# Nanobody mutations at the interface with anti-sigma F factor

The target was anti-sigma F factor from the Terrabacteria group.

Target sequence: MHNEMKSSFLAKSENVIYARTIAVGFLLNLNLEMGVLNEIKTVISEAVTNAIVHGYGSDPSEWVHLNMKYDDEAIEMEVIDYGIGIEDVEKAKEPLYSTKVDEERAGLGFTIMEVFTDRLDVISSLGRGTTVKMKKKYYAK

Starting nanobody, numbered sequentially along the chain: QVQLVESGGGLVQAGGSLRLSCAASGSNLYENVTGWYRQAPGKQRELVAAIFGDRILKYADSVKGRFTLSRDNAKNTVYLQMNSLKPEDTAVYYCNVFEGLDYWGQGTQVTVSS

A model of the two together, with the target as the first chain:
Amino acid sequence: MHNEMKSSFLAKSENVIYARTIAVGFLLNLNLEMGVLNEIKTVISEAVTNAIVHGYGSDPSEWVHLNMKYDDEAIEMEVIDYGIGIEDVEKAKEPLYSTKVDEERAGLGFTIMEVFTDRLDVISSLGRGTTVKMKKKYYAK
Amino acid sequence: QVQLVESGGGLVQAGGSLRLSCAASGSNLYENVTGWYRQAPGKQRELVAAIFGDRILKYADSVKGRFTLSRDNAKNTVYLQMNSLKPEDTAVYYCNVFEGLDYWGQGTQVTVSS
Repeated sequence: MHNEMKSSFLAKSENVIYARTIAVGFLLNLNLEMGVLNEIKTVISEAVTNAIVHGYGSDPSEWVHLNMKYDDEAIEMEVIDYGIGIEDVEKAKEPLYSTKVDEERAGLGFTIMEVFTDRLDVISSLGRGTTVKMKKKYYAK
Repeated sequence: QVQLVESGGGLVQAGGSLRLSCAASGSNLYENVTGWYRQAPGKQRELVAAIFGDRILKYADSVKGRFTLSRDNAKNTVYLQMNSLKPEDTAVYYCNVFEGLDYWGQGTQVTVSS
């Protein structure tokens, strides 16, 4: 069993819900348990929100990309922005007694992505945007 | 529409305890990342604790061992049990749920006198 999709949408807050919706639709044939599906919806929401708010400063003219694929063993998810990027990915994952809620939210978001997936790769540098790659093993019913 | 209503704040002496409640409508807290934040005078808002499902995601280092998150799913409510309170815990405490967007309550004041 194999499937793949690529999508793009503007960096607008309403498109976080759109991203969750197309992800659920893409995964329908896997018959995932509701708890697993809720975890996937959550990590996609966190990654897309990070791209919109942190990556682009909520500039609605910019584009977020959500790519997904699955095989018999795993689901892979990728969220790409071409925004400001993250200078130090490891430091950004640490929740801080911070200057801004959005920065603490971003750190919590990476914690959620690490906890709910089997692999998290964040590829980012200042001025070059951010790619968040996630892999989740699943067991079909 | 999502609404969050905090309660349980107040004035308490150092060493005392308070239990904060956050009741939600328009969102199922169990299915979404839910948390407590606080903002002290002259400081920025900071994460206190976060939960998803039955899993505690984070406690701030300054509250570990003193504060406990819990929930009652039948009431769609999360709680923050705050023990061994210190004057440094004085802040407005905000409930948060992330369901595609961040939703915030109006906050409840906690004041710890020495």

All structures and binding effects described here were predicted by computation rather than measured.

## Design 1: Phe52→Lys

Computationally, the binder carrying Phe52→Lys in CDR2 bound unfavorably compared with the starting nanobody. The mutation replaced an aromatic ring with a flexible, positively charged chain. Neither sequence could be placed reliably on the target, so no contact could explain the loss.

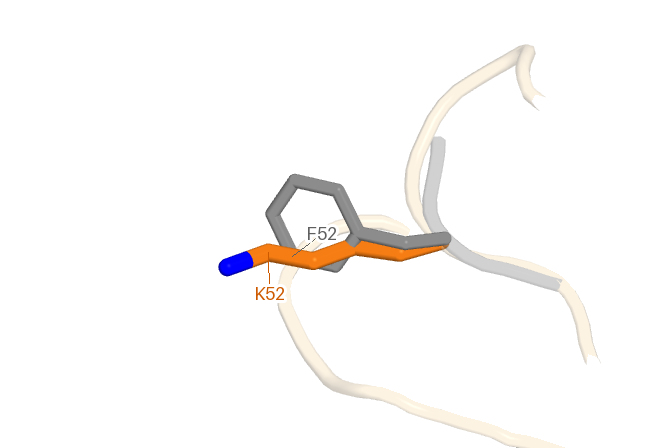
Phe52→Lys with the old binder laid onto the new pose and no target residue near enough to draw (in close-ups, the old side chain is gray, the new one orange and target residues blue). Here and below, any dashes link polar atoms that lie close in one sampled model; the text follows the consensus of the predictions, so the two can differ.

## Design 2: Phe52→Tyr

The Phe52→Tyr variant showed poorer predicted binding than the starting nanobody. Tyrosine kept the ring and added a hydroxyl group, but the binding mode remained uncertain and the cause could not be traced.

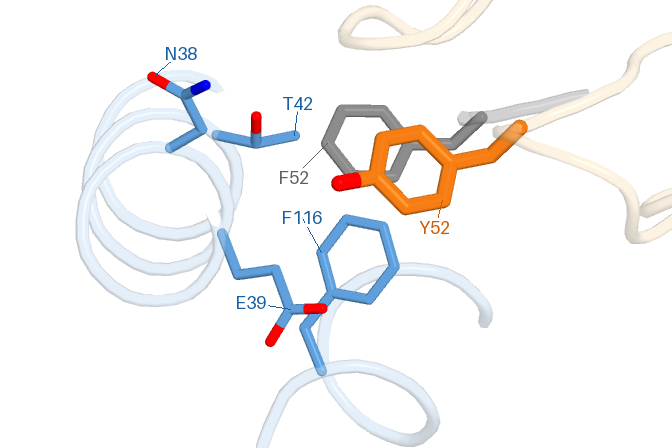
Phe52→Tyr with target Asn38, Glu39, Thr42 and Phe116.

## Design 3: Phe98→Ile

The modelled outcome of Phe98→Ile, in CDR3, was essentially no change in engagement of the target. A smaller, branched hydrophobic side chain left the complex as poorly defined as before, and the starting sequence was retained.

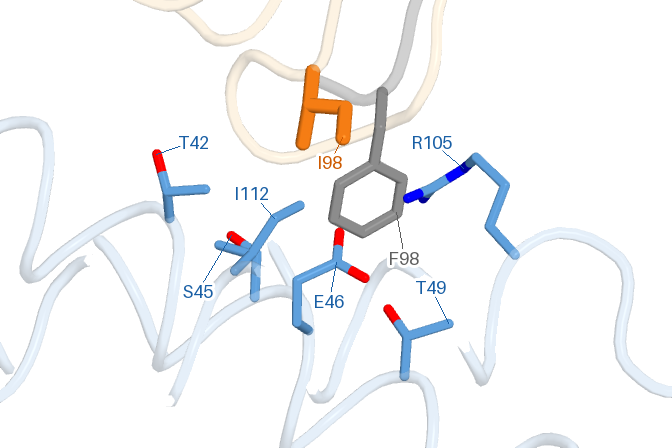
Phe98→Ile with target residues including Ser45, Glu46 and Arg105.

## Design 4: Phe98→Trp

The binder carrying Phe98→Trp was predicted to bind less well than the starting nanobody. The larger ring may have been harder to accommodate, although no dependable model of the complex was available to support this.

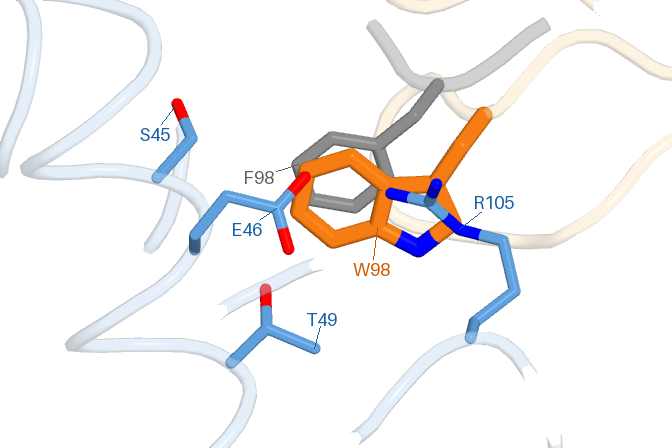
Phe98→Trp with target Ser45, Glu46, Thr49 and Arg105.

## Design 5: Arg55→Met

The Arg55→Met variant showed weaker computed binding than the starting nanobody. This CDR2 mutation removed a positive charge and the side chain's hydrogen-bond donors. With the binder's placement still unresolved, the loss could not be assigned to a particular interaction.

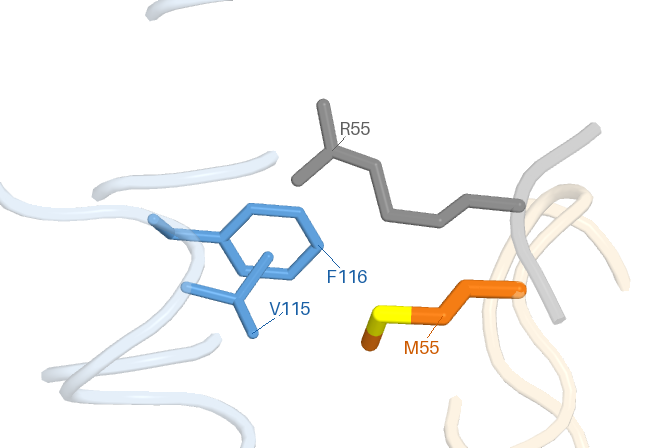
Arg55→Met with target Val115 and Phe116.

## Design 6: Leu101→Arg

Leu101→Arg had no appreciable effect on predicted engagement of the target. Exchanging a hydrophobic CDR3 side chain for a charged one did not settle the binding mode, and the starting sequence remained the best design so far.

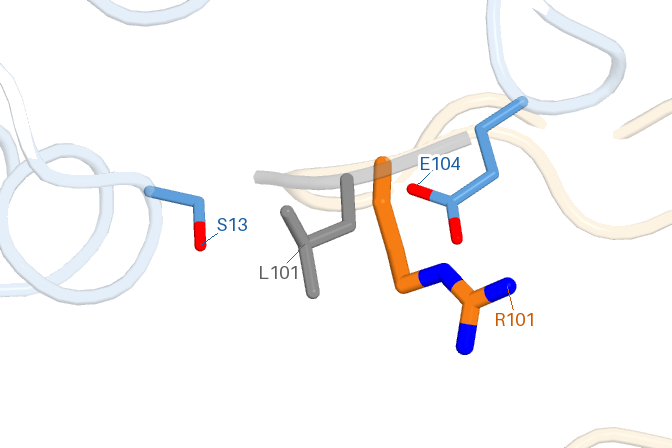
Leu101→Arg with target Ser13 and Glu104.

## Design 7: Phe52→Met

Computationally, the binder carrying Phe52→Met bound favorably compared with the starting nanobody. A well-defined complex emerged, with Met52 lying against the target's helical residues Asn38, Thr42 and Phe116. A flexible, uncharged chain probably fitted this site better than the rigid rings of phenylalanine and tyrosine or the charged tip of lysine. The mutation was carried forward.

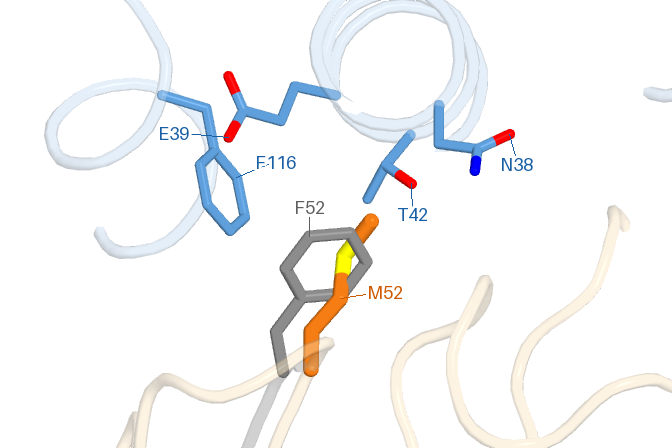
Phe52→Met with target Asn38, Glu39, Thr42 and Phe116.

## Design 8: Leu57→Ile

The Leu57→Ile variant showed predicted binding similar to that of the best design so far. Both side chains at this CDR2 position rested against target Ile112 and Phe116, suggesting that this hydrophobic helix surface tolerated either branching pattern. Leucine was retained.

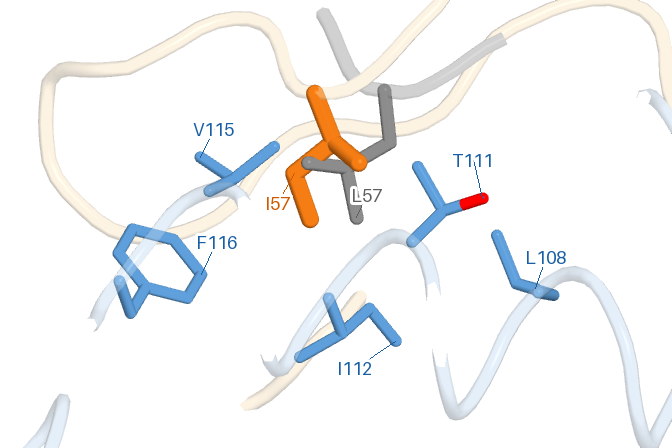
Leu57→Ile with target residues including Ile112, Val115 and Phe116.

## Design 9: Leu101→Gly

The computed outcome of Leu101→Gly was no real change from the best design so far. Leucine had contacted target Ser13, whereas glycine made no lasting contact, and binder Lys58 gained one with target Pro95. The leucine contact appeared to contribute little, and the mutation was not adopted.

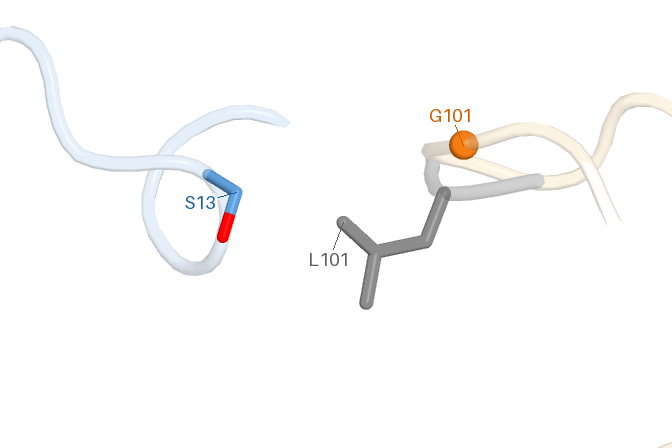
Leu101→Gly with target Ser13.

## Design 10: Gly100→Glu

In the model, the binder carrying Gly100→Glu in CDR3 bound comparably to the best design so far. Glycine had only grazed target Ser13, Val16, Arg20, Ser45 and Thr49. Glutamate settled against target Ile17 but formed no salt bridge with Arg20. Binder Lys58 gained contact with target Pro95, while binder Glu31 lost target Asn38. With no net benefit, glycine was retained.

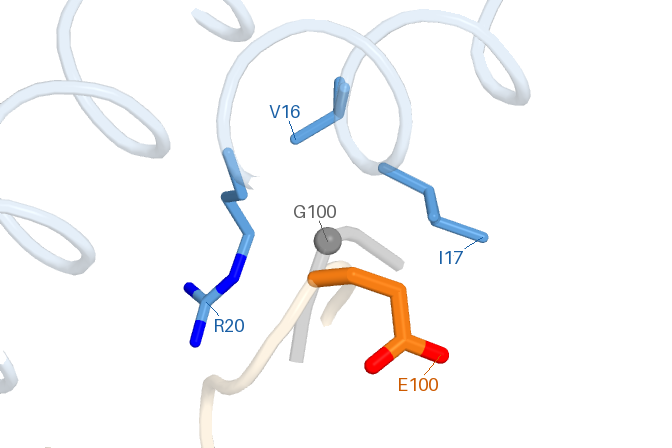
Gly100→Glu with target Val16, Ile17 and Arg20.

## Design 11: Lys58→Ala

The Lys58→Ala variant showed better predicted binding than the best design so far and replaced it. Lysine, in CDR2, had leaned on Leu96 in a target loop, whereas alanine only brushed target Leu108. The contacts did not readily explain the gain, although removing a long, charged chain from beside these leucines may have eased the fit.

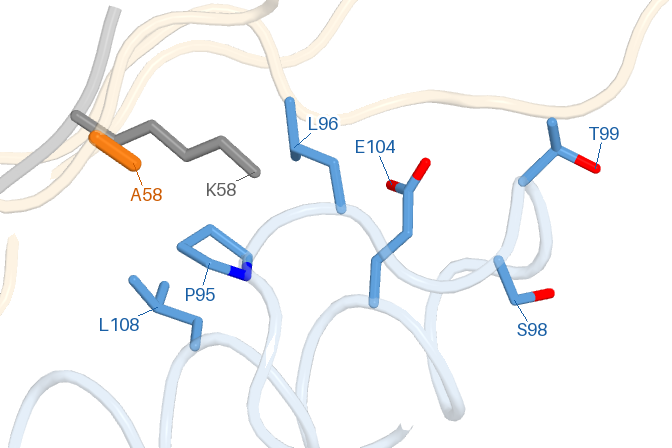
Lys58→Ala with target residues including Pro95, Leu96 and Leu108.

## Design 12: Val33→Leu

The modelled outcome of Val33→Leu, in CDR1, was a loss relative to the best design so far. Both side chains contacted target Ile112. Binder Leu101 and Trp104 gained contacts with target Ile17 and Arg105, respectively, but binder Glu31 lost target Asn38. The longer side chain may have nudged the nanobody into a less favorable position, and valine was kept.

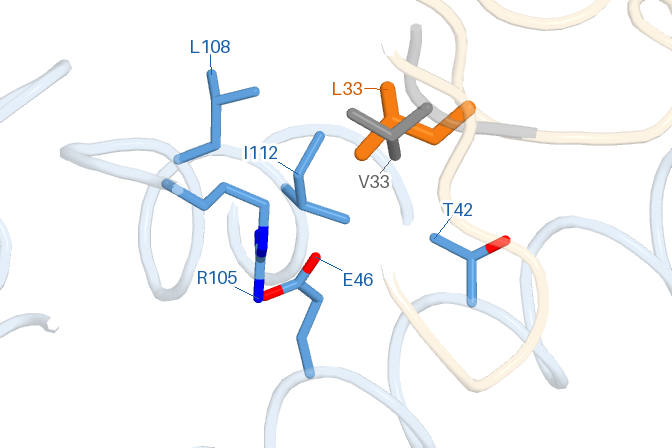
Val33→Leu with target residues including Thr42, Leu108 and Ile112.

## Design 13: Asn32→Asp

The binder carrying Asn32→Asp in CDR1 was predicted to bind about as well as the best design so far. Asparagine had made only glancing contact with target Arg20, and aspartate formed a salt bridge with it. The cost of stripping water from both charges may have offset their attraction. The mutation was not carried forward.

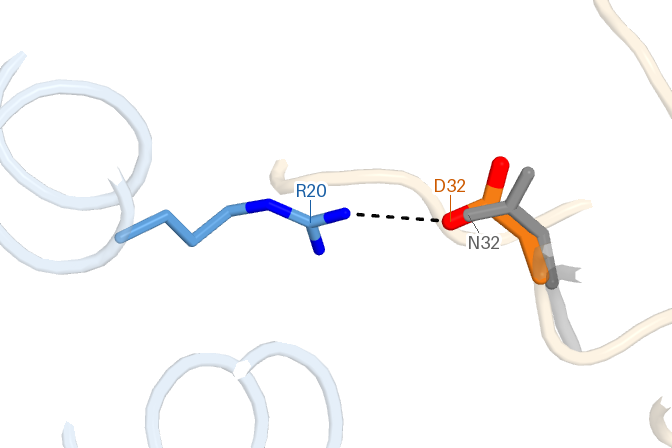
Asn32→Asp with target Arg20.

## Design 14: Leu57→Asn

The Leu57→Asn variant showed far poorer predicted binding than the best design so far. Leucine had rested on target Phe116, and with asparagine the complex could no longer be modelled reliably. Because the similarly sized isoleucine had been tolerated, the likely cause was a polar amide facing a hydrophobic surface. Leucine was kept.

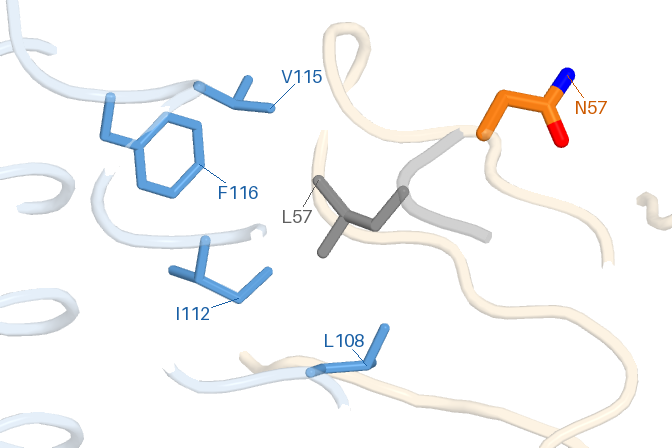
Leu57→Asn with target Leu108, Ile112, Val115 and Phe116.

## Design 15: Ala50→Trp

Ala50→Trp, in CDR2, reduced computed engagement of the target relative to the best design so far. Tryptophan kept alanine's contact with target Leu108 and added Thr111. Binder Asp102 and Trp104 also reached target Ala106, the former with a hydrogen bond to its backbone. However, binder Leu47 lost target Leu108, binder Met52 lost target Thr42, and binder Arg55 lost its hydrogen bond to the backbone of target Val115. The bulky ring probably displaced its neighbors, and alanine was retained.

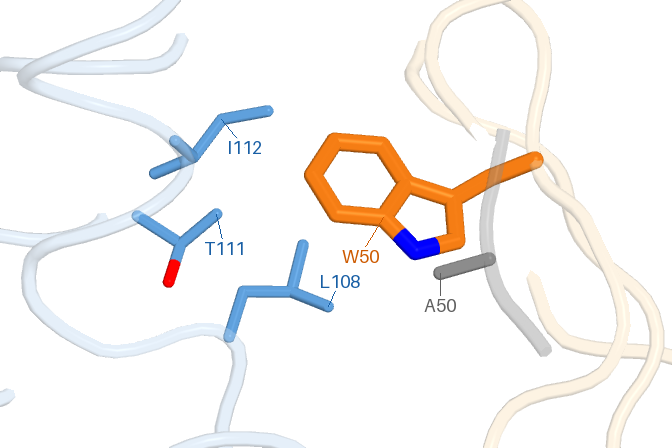
Ala50→Trp with target Leu108, Thr111 and Ile112.

## Design 16: Glu31→Lys

Computationally, the binder carrying Glu31→Lys in CDR1 bound unfavorably compared with the best design so far. Glutamate had lain against target Asn38, whereas lysine only skimmed Asn38 and Thr42. The looser contact, the reversed charge or both may have been responsible. Glutamate was kept.

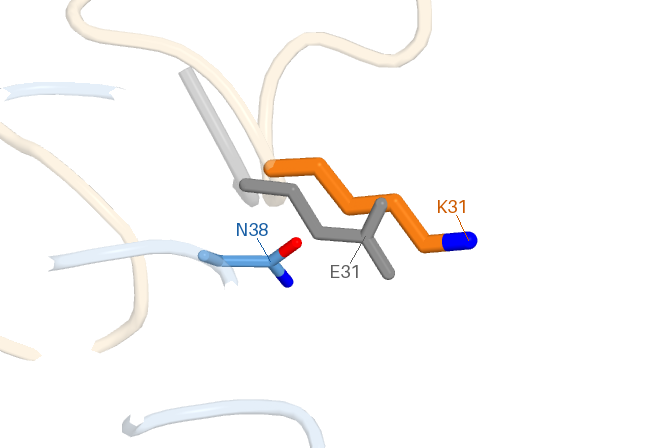
Glu31→Lys with target Asn38.

## Design 17: Phe98→Arg

The Phe98→Arg variant showed far better predicted binding and became the best design so far. Phenylalanine had sat against the target's helical residues Ser45, Glu46 and Arg105. Arginine formed a salt bridge with Glu46 and lay along Arg105 and Leu108, despite the nearby positive charge of Arg105. Binder Leu47 and Leu101 also gained contacts with target Glu104 and Ile17, respectively. Pairing with Glu46, which phenylalanine, isoleucine and tryptophan could not offer, probably underlay the gain.

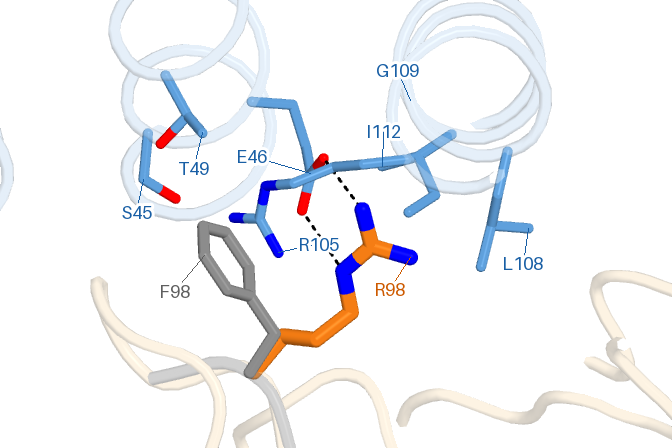
Phe98→Arg with target residues including Glu46, Arg105 and Leu108.

## Design 18: Arg98→Asp

The predicted outcome of Arg98→Asp was a loss relative to the best design so far. Aspartate formed a salt bridge with target Arg105 but placed a negative charge near target Glu46, arginine's former partner, and no longer lay against target Leu108. Binder Leu47 lost its backbone hydrogen bond and packing with target Glu104, and binder Leu101 lost target Ser13. Although either charge found a partner here, the long, positive side chain appeared to fit better, and arginine was retained.

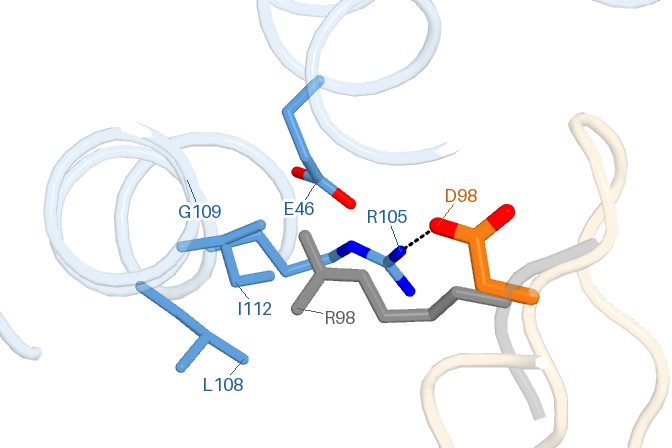
Arg98→Asp with target residues including Glu46, Arg105 and Leu108.

## Final design

The best design overall combined Phe52→Met, Lys58→Ala and Phe98→Arg. It had a confidently modelled interface and was predicted to bind far better than the starting nanobody.

Final sequence: QVQLVESGGGLVQAGGSLRLSCAASGSNLYENVTGWYRQAPGKQRELVAAIMGDRILAYADSVKGRFTLSRDNAKNTVYLQMNSLKPEDTAVYYCNVREGLDYWGQGTQVTVSS

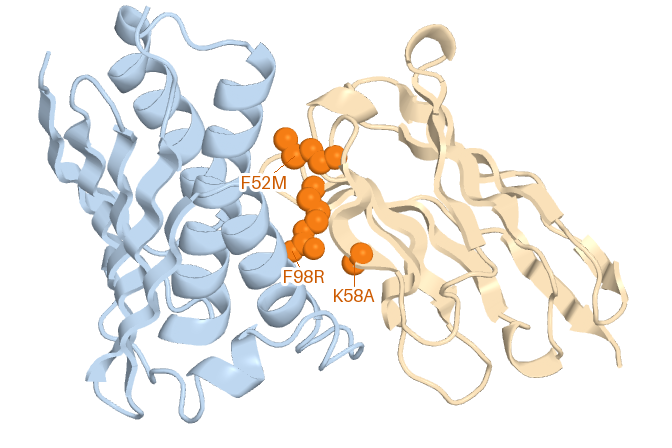
The whole final complex, with the target pale blue, the binder pale orange and the side chains that differ from the start as orange spheres.

## What the predictions favored against this target

The predictions favored nonpolar side chains of modest size against the target's helical surface formed by Leu108, Ile112, Val115 and Phe116. On the binder, this meant valine at 33, alanine at 50 and leucine or isoleucine at 57, with flexible methionine at 52 spanning target Asn38, Glu39, Thr42 and Phe116. Alanine was preferred to lysine at binder position 58 and contacted target Leu96 in the final model.

Among polar interactions, the predictions most clearly favored binder Arg98 paired with target Glu46. The final model also placed binder Asp102 in a salt bridge with target Arg105, binder Glu31 against target Asn38, and binder Arg55 in a hydrogen bond to the backbone of target Val115. Framework residues Tyr37 and Leu47 met target Glu104, the latter through a backbone hydrogen bond as well as packing. Binder positions 32, 100 and 101 tolerated the mutations tried without benefit, even when a salt bridge was added.

The predictions disfavored asparagine at binder position 57 most strongly. They also argued against added bulk at 33 or 50, lysine at 31, methionine at 55, lysine or aromatic rings at 52, and tryptophan or aspartate in place of the favored arginine at 98.